# Antibody variants against a Fido domain-containing protein

The target is a Fido domain-containing protein from Halobacteria.

Target sequence: MSGDIVYPSVGLVIDLHEQVVAEGDVTEPGVRSKNAVESALQYISEGFFGEVPETIHEKAVHLMRLLVAEHPFVDGNKRTALRTVVVFYMLNDYTFEYGDEVRALLHRFATTQADIDIETAVIYFRACTRRNR

Starting antibody Fv, numbered sequentially along each chain: VH: QVQLVQSGAEVKKPGSSVKVSCKASGGSFSNHQISWVRQAPGQGLEYLGEVSPKNGNANYNKKFKGRVTITADKSTSTAYMELSSLRSEDTAVYYCARSRSKTKPGGAAFDYWGQGTMVTVSS VL: DVVMTQSPLSLPVTLGQPASISCRSSQSLRLSSSGTSLNWFQQRPGQSPRRLIYKVSNLDSGVPDRFSGSGSGTDFTLKISRVEAEDVGVYYCMQASPYTATFGQGTKLEIK

The predicted pose of the binder on its target:
Amino acid sequence: MSGDIVYPSVGLVIDLHEQVVAEGDVTEPGVRSKNAVESALQYISEGFFGEVPETIHEKAVHLMRLLVAEHPFVDGNKRTALRTVVVFYMLNDYTFEYGDEVRALLHRFATTQADIDIETAVIYFRACTRRNR
Amino acid sequence: QVQLVQSGAEVKKPGSSVKVSCKASGGSFSNHQISWVRQAPGQGLEYLGEVSPKNGNANYNKKFKGRVTITADKSTSTAYMELSSLRSEDTAVYYCARSRSKTKPGGAAFDYWGQGTMVTVSS
Amino acid sequence: DVVMTQSPLSLPVTLGQPASISCRSSQSLRLSSSGTSLNWFQQRPGQSPRRLIYKVSNLDSGVPDRFSGSGSGTDFTLKISRVEAEDVGVYYCMQASPYTATFGQGTKLEIK
Repeated sequence: MSGDIVYPSVGLVIDLHEQVVAEGDVTEPGVRSKNAVESALQYISEGFFGEVPETIHEKAVHLMRLLVAEHPFVDGNKRTALRTVVVFYMLNDYTFEYGDEVRALLHRFATTQADIDIETAVIYFRACTRRNR
Repeated sequence: QVQLVQSGAEVKKPGSSVKVSCKASGGSFSNHQISWVRQAPGQGLEYLGEVSPKNGNANYNKKFKGRVTITADKSTSTAYMELSSLRSEDTAVYYCARSRSKTKPGGAAFDYWGQGTMVTVSS
Repeated sequence: DVVMTQSPLSLPVTLGQPASISCRSSQSLRLSSSGTSLNWFQQRPGQSPRRLIYKVSNLDSGVPDRFSGSGSGTDFTLKISRVEAEDVGVYYCMQASPYTATFGQGTKLEIK
């Protein structure tokens, strides 16, 4: 497997948020913090303090976590984060086939910052993911 | 041999700005992150922020986000920290420190430090 | 914000005797699937800090093996098995989270 992971751009994440808003009945539009999107993408690609998630599954978990926890949008952060992760996997020739457990995980990311078991989330993402041919 | 060499001591008045430089040698500048940490006289260490020279992205301690700007110049292998609206409590030694952008068992965070730059803010 | 609390703040030790420094975090430090970013630094008098230990227990190159680190969750320890004169200085623990780093207050190690 190549070490050349393809990352979503900031613009792509914002476009996905706009789609989430358009599909929702009561979803308020708006970017609250473009910097929060930039920082999440920076963390998973280059890291901070020389610490960077290594595998695509680790990168995907942290991308979802940060886009939920940092509230970059006025509304729709959980749905935007999920959709962004689906696209992230697709850009790298994976299919992310999540189950109902993802909703509980998104809720935990939204409400619990310091007590989340990242390793368990990575195991779940790996189990839900297939490499495309 | 990795070296981080900082600019010389500064004496500043309250309300002004200071810009400290940190020149890196002995390694690939783009593969590292440069962080800034300060130490007031007789006090502990306090993180300010970091820059990734590869893409110029910076991250800041939210305590200082409105006053600190951290940049990098790849052509000179030099990182800069600028602190604005100086107050007397900003008197400190300012250190740059290196972090490797990819991890190995050898660790990454703050593995090499500059010699420090004394910044004195007095009226 | 994660708060790092060191104990003791002052540690007088007889040469050749062991020393132990505690570091506690206000939150569990499980922020990375690759391990816990808890690090130890030594600052000798008049010098810049030097990293001793990274990711809880990994000894940096060139650091004597009389230094060791341990711990998990919120409680971490730096140990020196036999203190030497060159060990005088201030010791800091530090955690790194995705967007910031936080140091303990420091522990000043002195020879009695």

All structures and binding outcomes here are computed predictions, and none comes from a laboratory measurement.

## Heavy S52L

What happens when leucine replaces this small polar residue in CDR-H2?

The variant ranks about level with the start, which remains the working design. Heavy S52 only grazes target Q42 and E46, whereas leucine rests against E46. Elsewhere, light Y99 gains a hydrogen bond to the backbone of target A40, while heavy Q33 and E50 lose theirs to the backbones of target E46 and F49, respectively. The gains and losses may cancel.

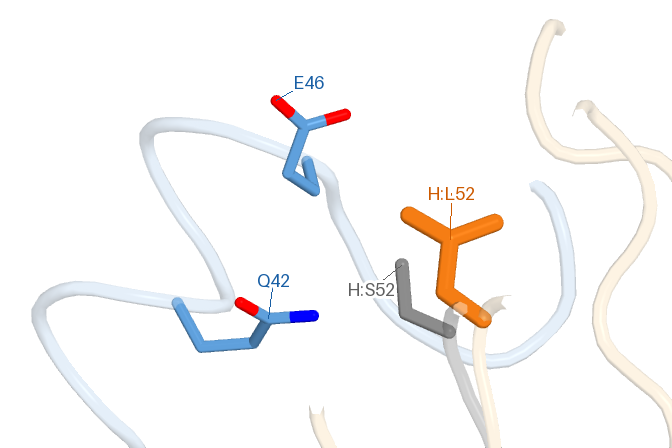
Heavy S52L is shown near target Q42 and E46, with the old side chain gray, the new one orange and target residues blue. Each close-up shows one of several predicted models, with close polar atoms joined by dashes; the description keeps to bonds found in a majority of the models.

## Heavy R100G+A108G

How does the design respond to a pair of glycines in CDR-H3?

It ranks better, and both changes enter the working design. Heavy R100 brushes target F49 and G50, and its replacement brushes only G50. At heavy 108, packing against target G50 gives way to faint contact with F49 and E51. These contacts do not explain the gain. Glycine may let the loop settle more comfortably, but neither change can be credited alone.

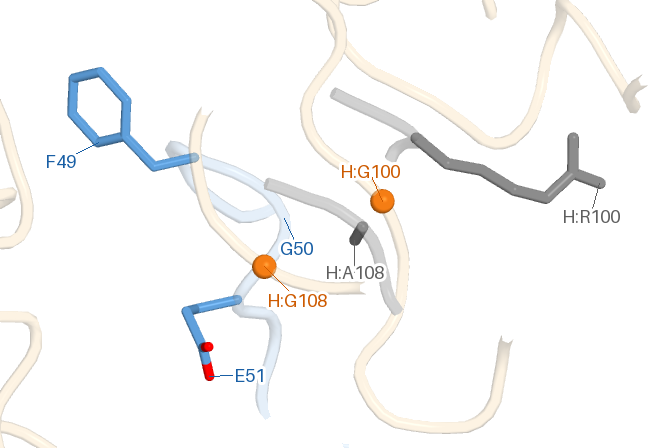
Heavy R100G+A108G is shown with target F49, G50 and E51.

## Light L31E

Does trading leucine for a negative charge in CDR-L1 matter?

Predicted affinity is essentially unchanged, so leucine stays. Light L31 has no stable contact with the target in this design, and glutamate only skims target I118. The position seems too peripheral for the swap to count.

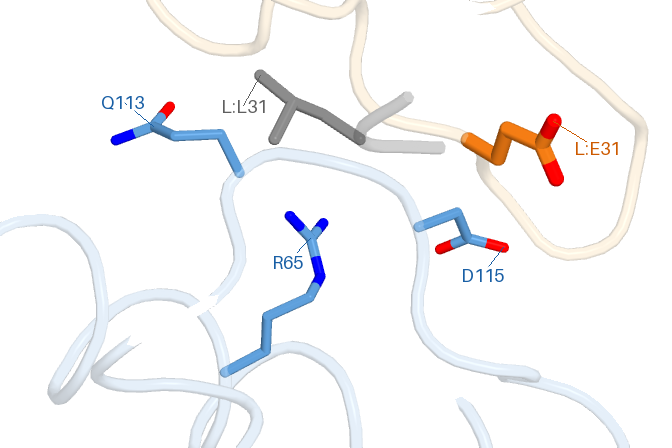
Light L31E is shown with target R65, Q113 and D115.

## Heavy S101R

What does a long, positively charged side chain do here in CDR-H3?

The change is expected to enhance affinity and is carried forward. Heavy S101 makes no lasting contact with the target, but arginine reaches target E46 and forms a salt bridge. Its length and complementary charge probably account for the benefit.

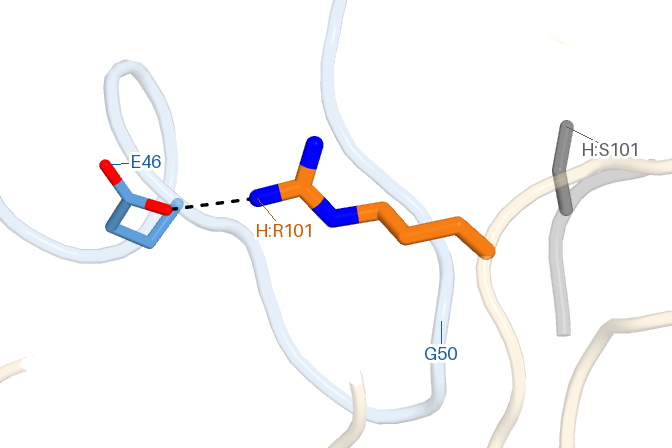
Heavy S101R appears with target E46 and G50.

## Light S28E

How does glutamate compare with serine at this CDR-L1 position?

The two rank about equally, and the working design keeps serine. Light S28 lies against target D115 and hydrogen-bonds to it. Glutamate sits against target A114 instead, perhaps avoiding the like charge of D115. Light P98 also loses its packing with target Y43.

New contacts may compensate: heavy Q33 hydrogen-bonds to the backbone of target G47, light R30 forms a salt bridge with target E70, and light L31 meets target I116.

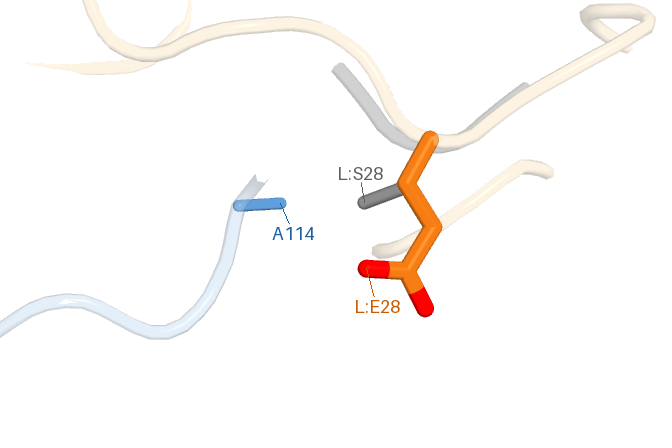
Light S28E is shown near target A114, with the old binder superimposed on the new pose.

## Heavy N57F

What follows when an aromatic ring replaces an amide in CDR-H2?

This variant ranks better and becomes the working design. Heavy N57 engages only target Q42, through packing and a hydrogen bond. Phenylalanine gives up that bond but spreads across target E38, S39, Q42 and F48, while light L31 gains contact with target I116. A broad ring can cover both the helix surface and the nearby aromatic side chain, which likely outweighs the lost bond.

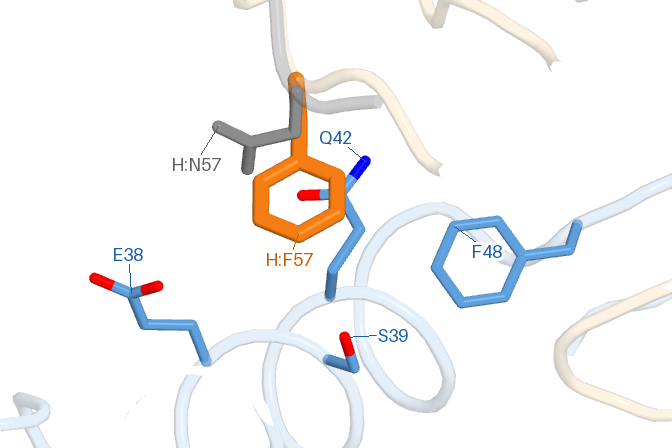
Heavy N57F is shown with target E38, S39, Q42 and F48.

## Heavy F57E

What if the same position carries glutamate?

Affinity is expected to fall, so phenylalanine is retained. Glutamate still touches target Q42 but no longer covers E38, S39 or F48. The hydrogen bond from heavy S52 to target Q42 disappears, as does the contact between light L31 and target I116. Reduced coverage is a plausible cause, and a negative charge near target E38 may add to the cost.

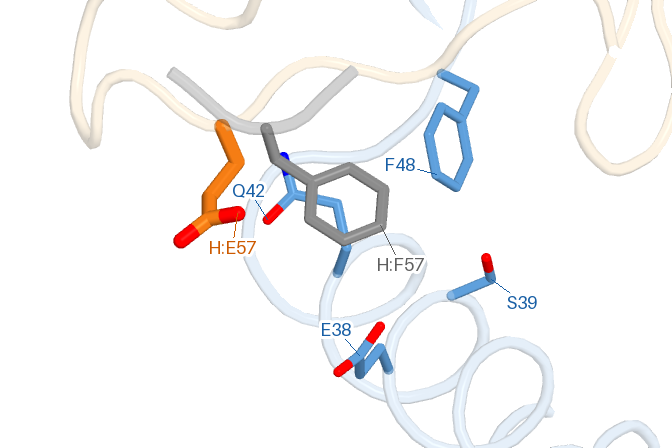
Heavy F57E appears beside target E38, S39, Q42 and F48.

## Heavy S52L, revisited

How does leucine at heavy 52 fare in the present working design?

This time it ranks better and is kept. Heavy S52 now hydrogen-bonds to target Q42, and leucine exchanges that bond for packing against target E46. Heavy Q33 again loses its bond to the backbone of target E46. Also lost are a salt bridge between heavy K102 and target E54 and the contact of light L31 with target I116.

Leucine meets the same partner as before, so the contacts alone do not explain the different outcome. Heavy F57 or the altered CDR-H3 may give it more suitable surroundings. A change that is neutral in one background need not be neutral in another.

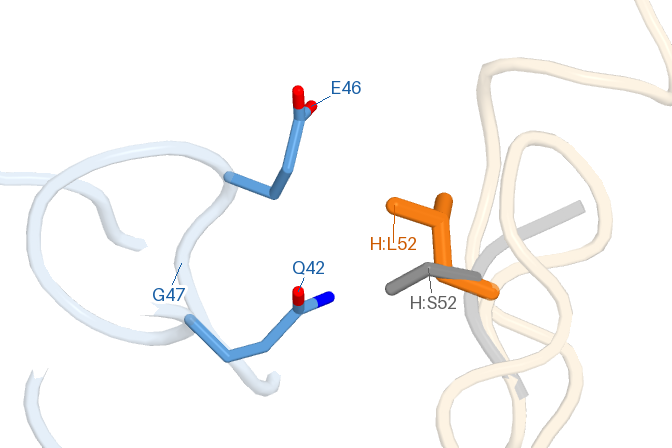
Heavy S52L is shown with target Q42, E46 and G47.

## Light A101M

What is the effect of a larger hydrophobic residue here in CDR-L3?

The variant ranks worse, and alanine stays. Both side chains lie against target F49. With methionine, however, heavy F110 loses contact with target F49 and heavy Q33 with target F48, although light Q27 picks up target A114. The space around F49 appears to be well filled already, so extra bulk may displace its other partners.

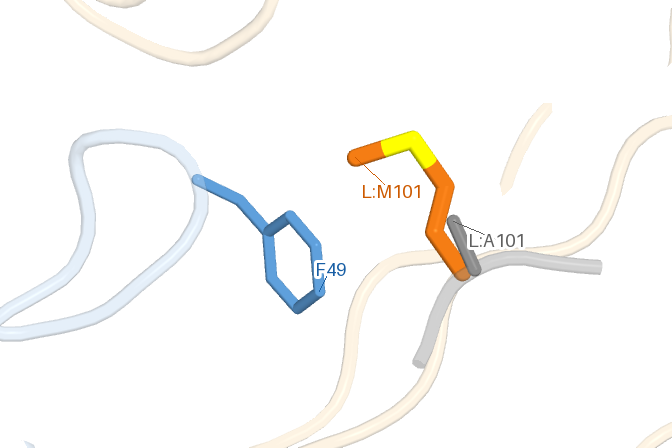
Light A101M is shown next to target F49.

## Light P98L

Does replacing this CDR-L3 proline with leucine make a difference?

The ranking hardly moves, and the change is not carried forward. Light P98 rests on target Y43, and leucine preserves that contact while extending to target R65. The site seems to accept either nonpolar residue, with no evident reward for the extra reach.

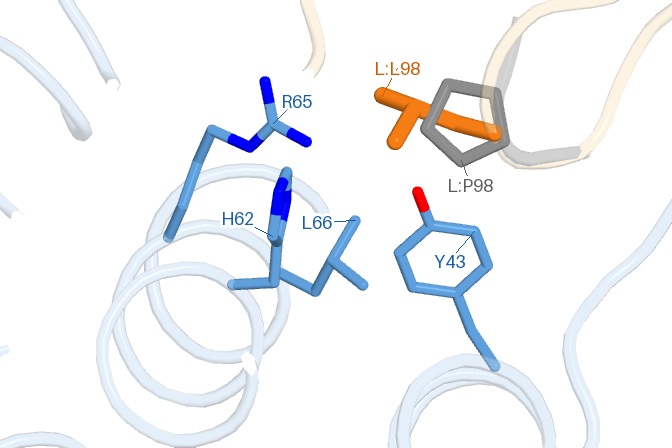
Light P98L appears with target Y43, H62, R65 and L66.

## Light Y99R

How does arginine fare in place of the neighbouring tyrosine?

It is expected to reduce affinity, so the working design keeps tyrosine. Light Y99 nestles among target S39, F48, L66 and E70 and hydrogen-bonds to the backbone of target A40. Arginine retains S39, hydrogen-bonds to target N35 and forms a salt bridge with E70, but gives up F48, L66 and the backbone bond. Heavy Q33 also loses its packing with target F48. The new polar contacts apparently cannot replace a ring in this partly hydrophobic site.

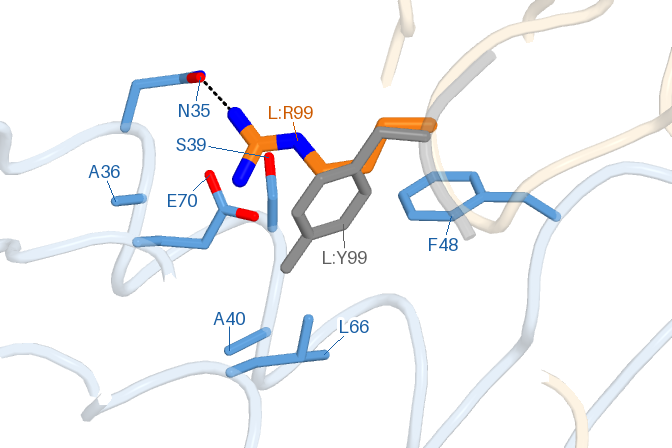
Light Y99R is shown among target N35, A36, S39, A40, F48, L66 and E70.

## Heavy F57T

What happens with a small, uncharged threonine at heavy 57?

The variant ranks far worse and is set aside. Of the target residues under the phenylalanine ring, threonine keeps Q42 and loses E38, S39 and F48. Heavy R101 also loses contact with target V52. Since threonine is neutral, charge repulsion cannot explain both this result and that of glutamate. Loss of the ring's broad packing is the likelier common cause, though it does not explain why threonine costs more.

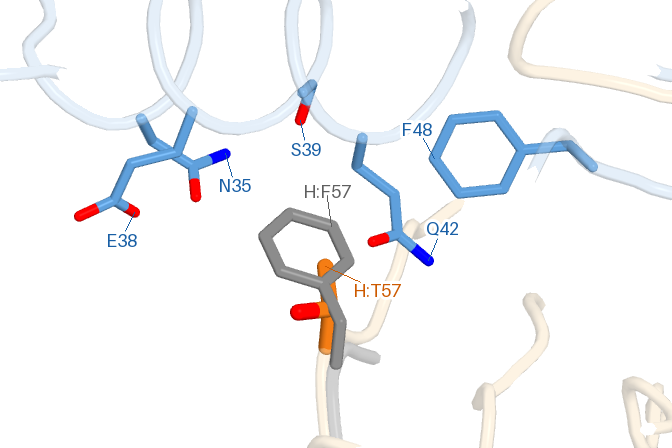
Heavy F57T is shown with target N35, E38, S39, Q42 and F48.

## Heavy S99R + light R30K

What comes of pairing an arginine in CDR-H3 with a swap of basic residues in CDR-L1?

Together they are expected to reduce affinity sharply, and neither is kept. Heavy S99 sits against target F49, whereas arginine contacts target G50 instead. Light R30 forms a salt bridge with target D115, while lysine merely grazes target I116 and I118.

The disturbance spreads: heavy Q33 loses its packing with target F48 and its bond to the backbone of target G50, and heavy K54 no longer packs against target E46. Crowding near F49 and the missing salt bridge could each contribute, but this variant cannot separate them.

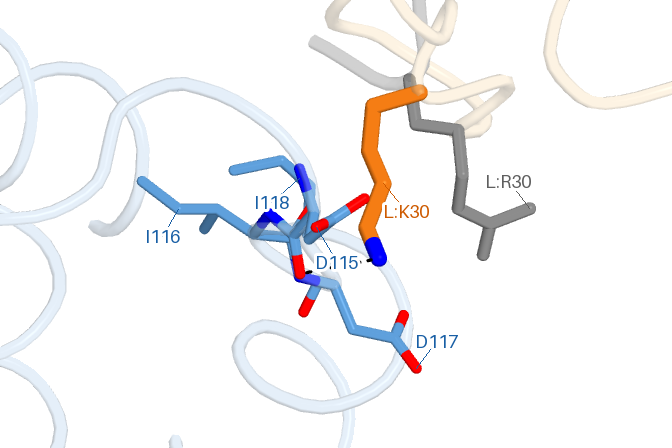
Light R30K is shown with target D115, I116, D117 and I118.

## Light S28M

How does methionine compare with serine at light 28?

It ranks about the same, leaving the working design unchanged. Light S28 rests against target D115, while methionine makes only glancing contact with target A114. Glutamate is also tolerated here, which suggests that this position contributes little.

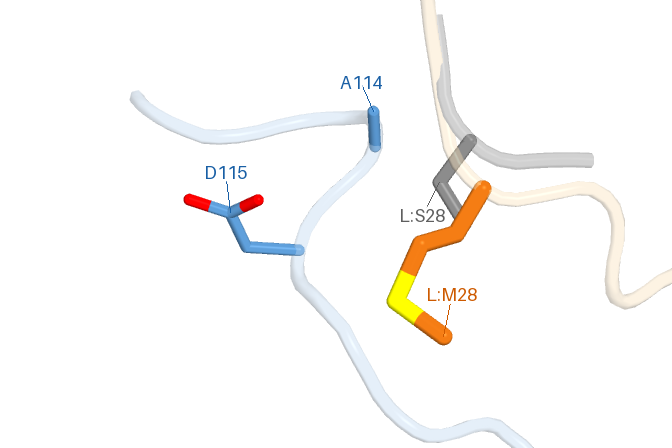
Light S28M appears with target A114 and D115.

## Heavy S52L+N57F+R100G+S101R+A108G

The best design overall carries these heavy-chain changes and the starting light chain. It ranks far better than the start, and its interface is predicted with confidence.

Final sequence: VH: QVQLVQSGAEVKKPGSSVKVSCKASGGSFSNHQISWVRQAPGQGLEYLGEVLPKNGFANYNKKFKGRVTITADKSTSTAYMELSSLRSEDTAVYYCARSGRKTKPGGGAFDYWGQGTMVTVSS VL: DVVMTQSPLSLPVTLGQPASISCRSSQSLRLSSSGTSLNWFQQRPGQSPRRLIYKVSNLDSGVPDRFSGSGSGTDFTLKISRVEAEDVGVYYCMQASPYTATFGQGTKLEIK

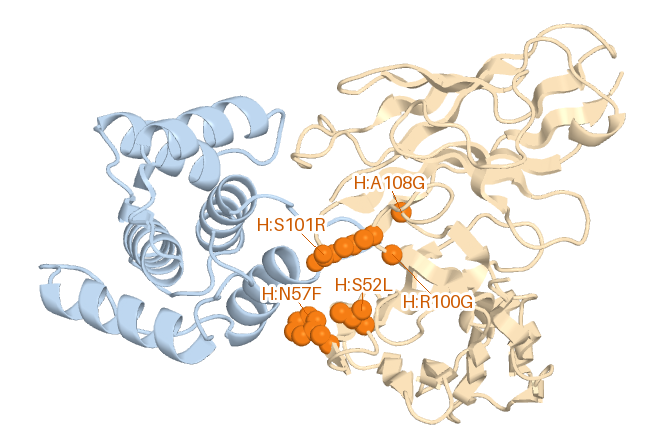
The whole final complex is shown with the target pale blue, the binder pale orange and the side chains that differ from the start as orange spheres.

The predictions favor a binder that closely surrounds the target loop bearing F48 and F49. Target F49 is enclosed by heavy Y47, E50, S99 and F110 and light A96 and A101, while heavy Q33 and E50 hydrogen-bond to the loop's backbone. Aromatic rings are preferred at heavy 57 and light 99, where each spans target F48 and the adjacent helical surface.

Around this core, the favored design meets acidic residues with basic ones: heavy K54 pairs with target E46, light K55 with target E51, and light R30 with target D115. Arginine is also favored at heavy 101, although in the final model it lies against target V52 without its earlier salt bridge, so reach may matter as much as charge. Glycines at heavy 100 and 108 are favored as a pair, and leucine at heavy 52 only in the later background. Light 28, 31 and 98 tolerate the replacements tried.

The predictions argue against replacing either aromatic ring with the polar or charged residues tried, adding bulk at light 101, or combining heavy S99R with light R30K. They favor keeping the close fit around target F48 and F49, even when a new salt bridge is on offer.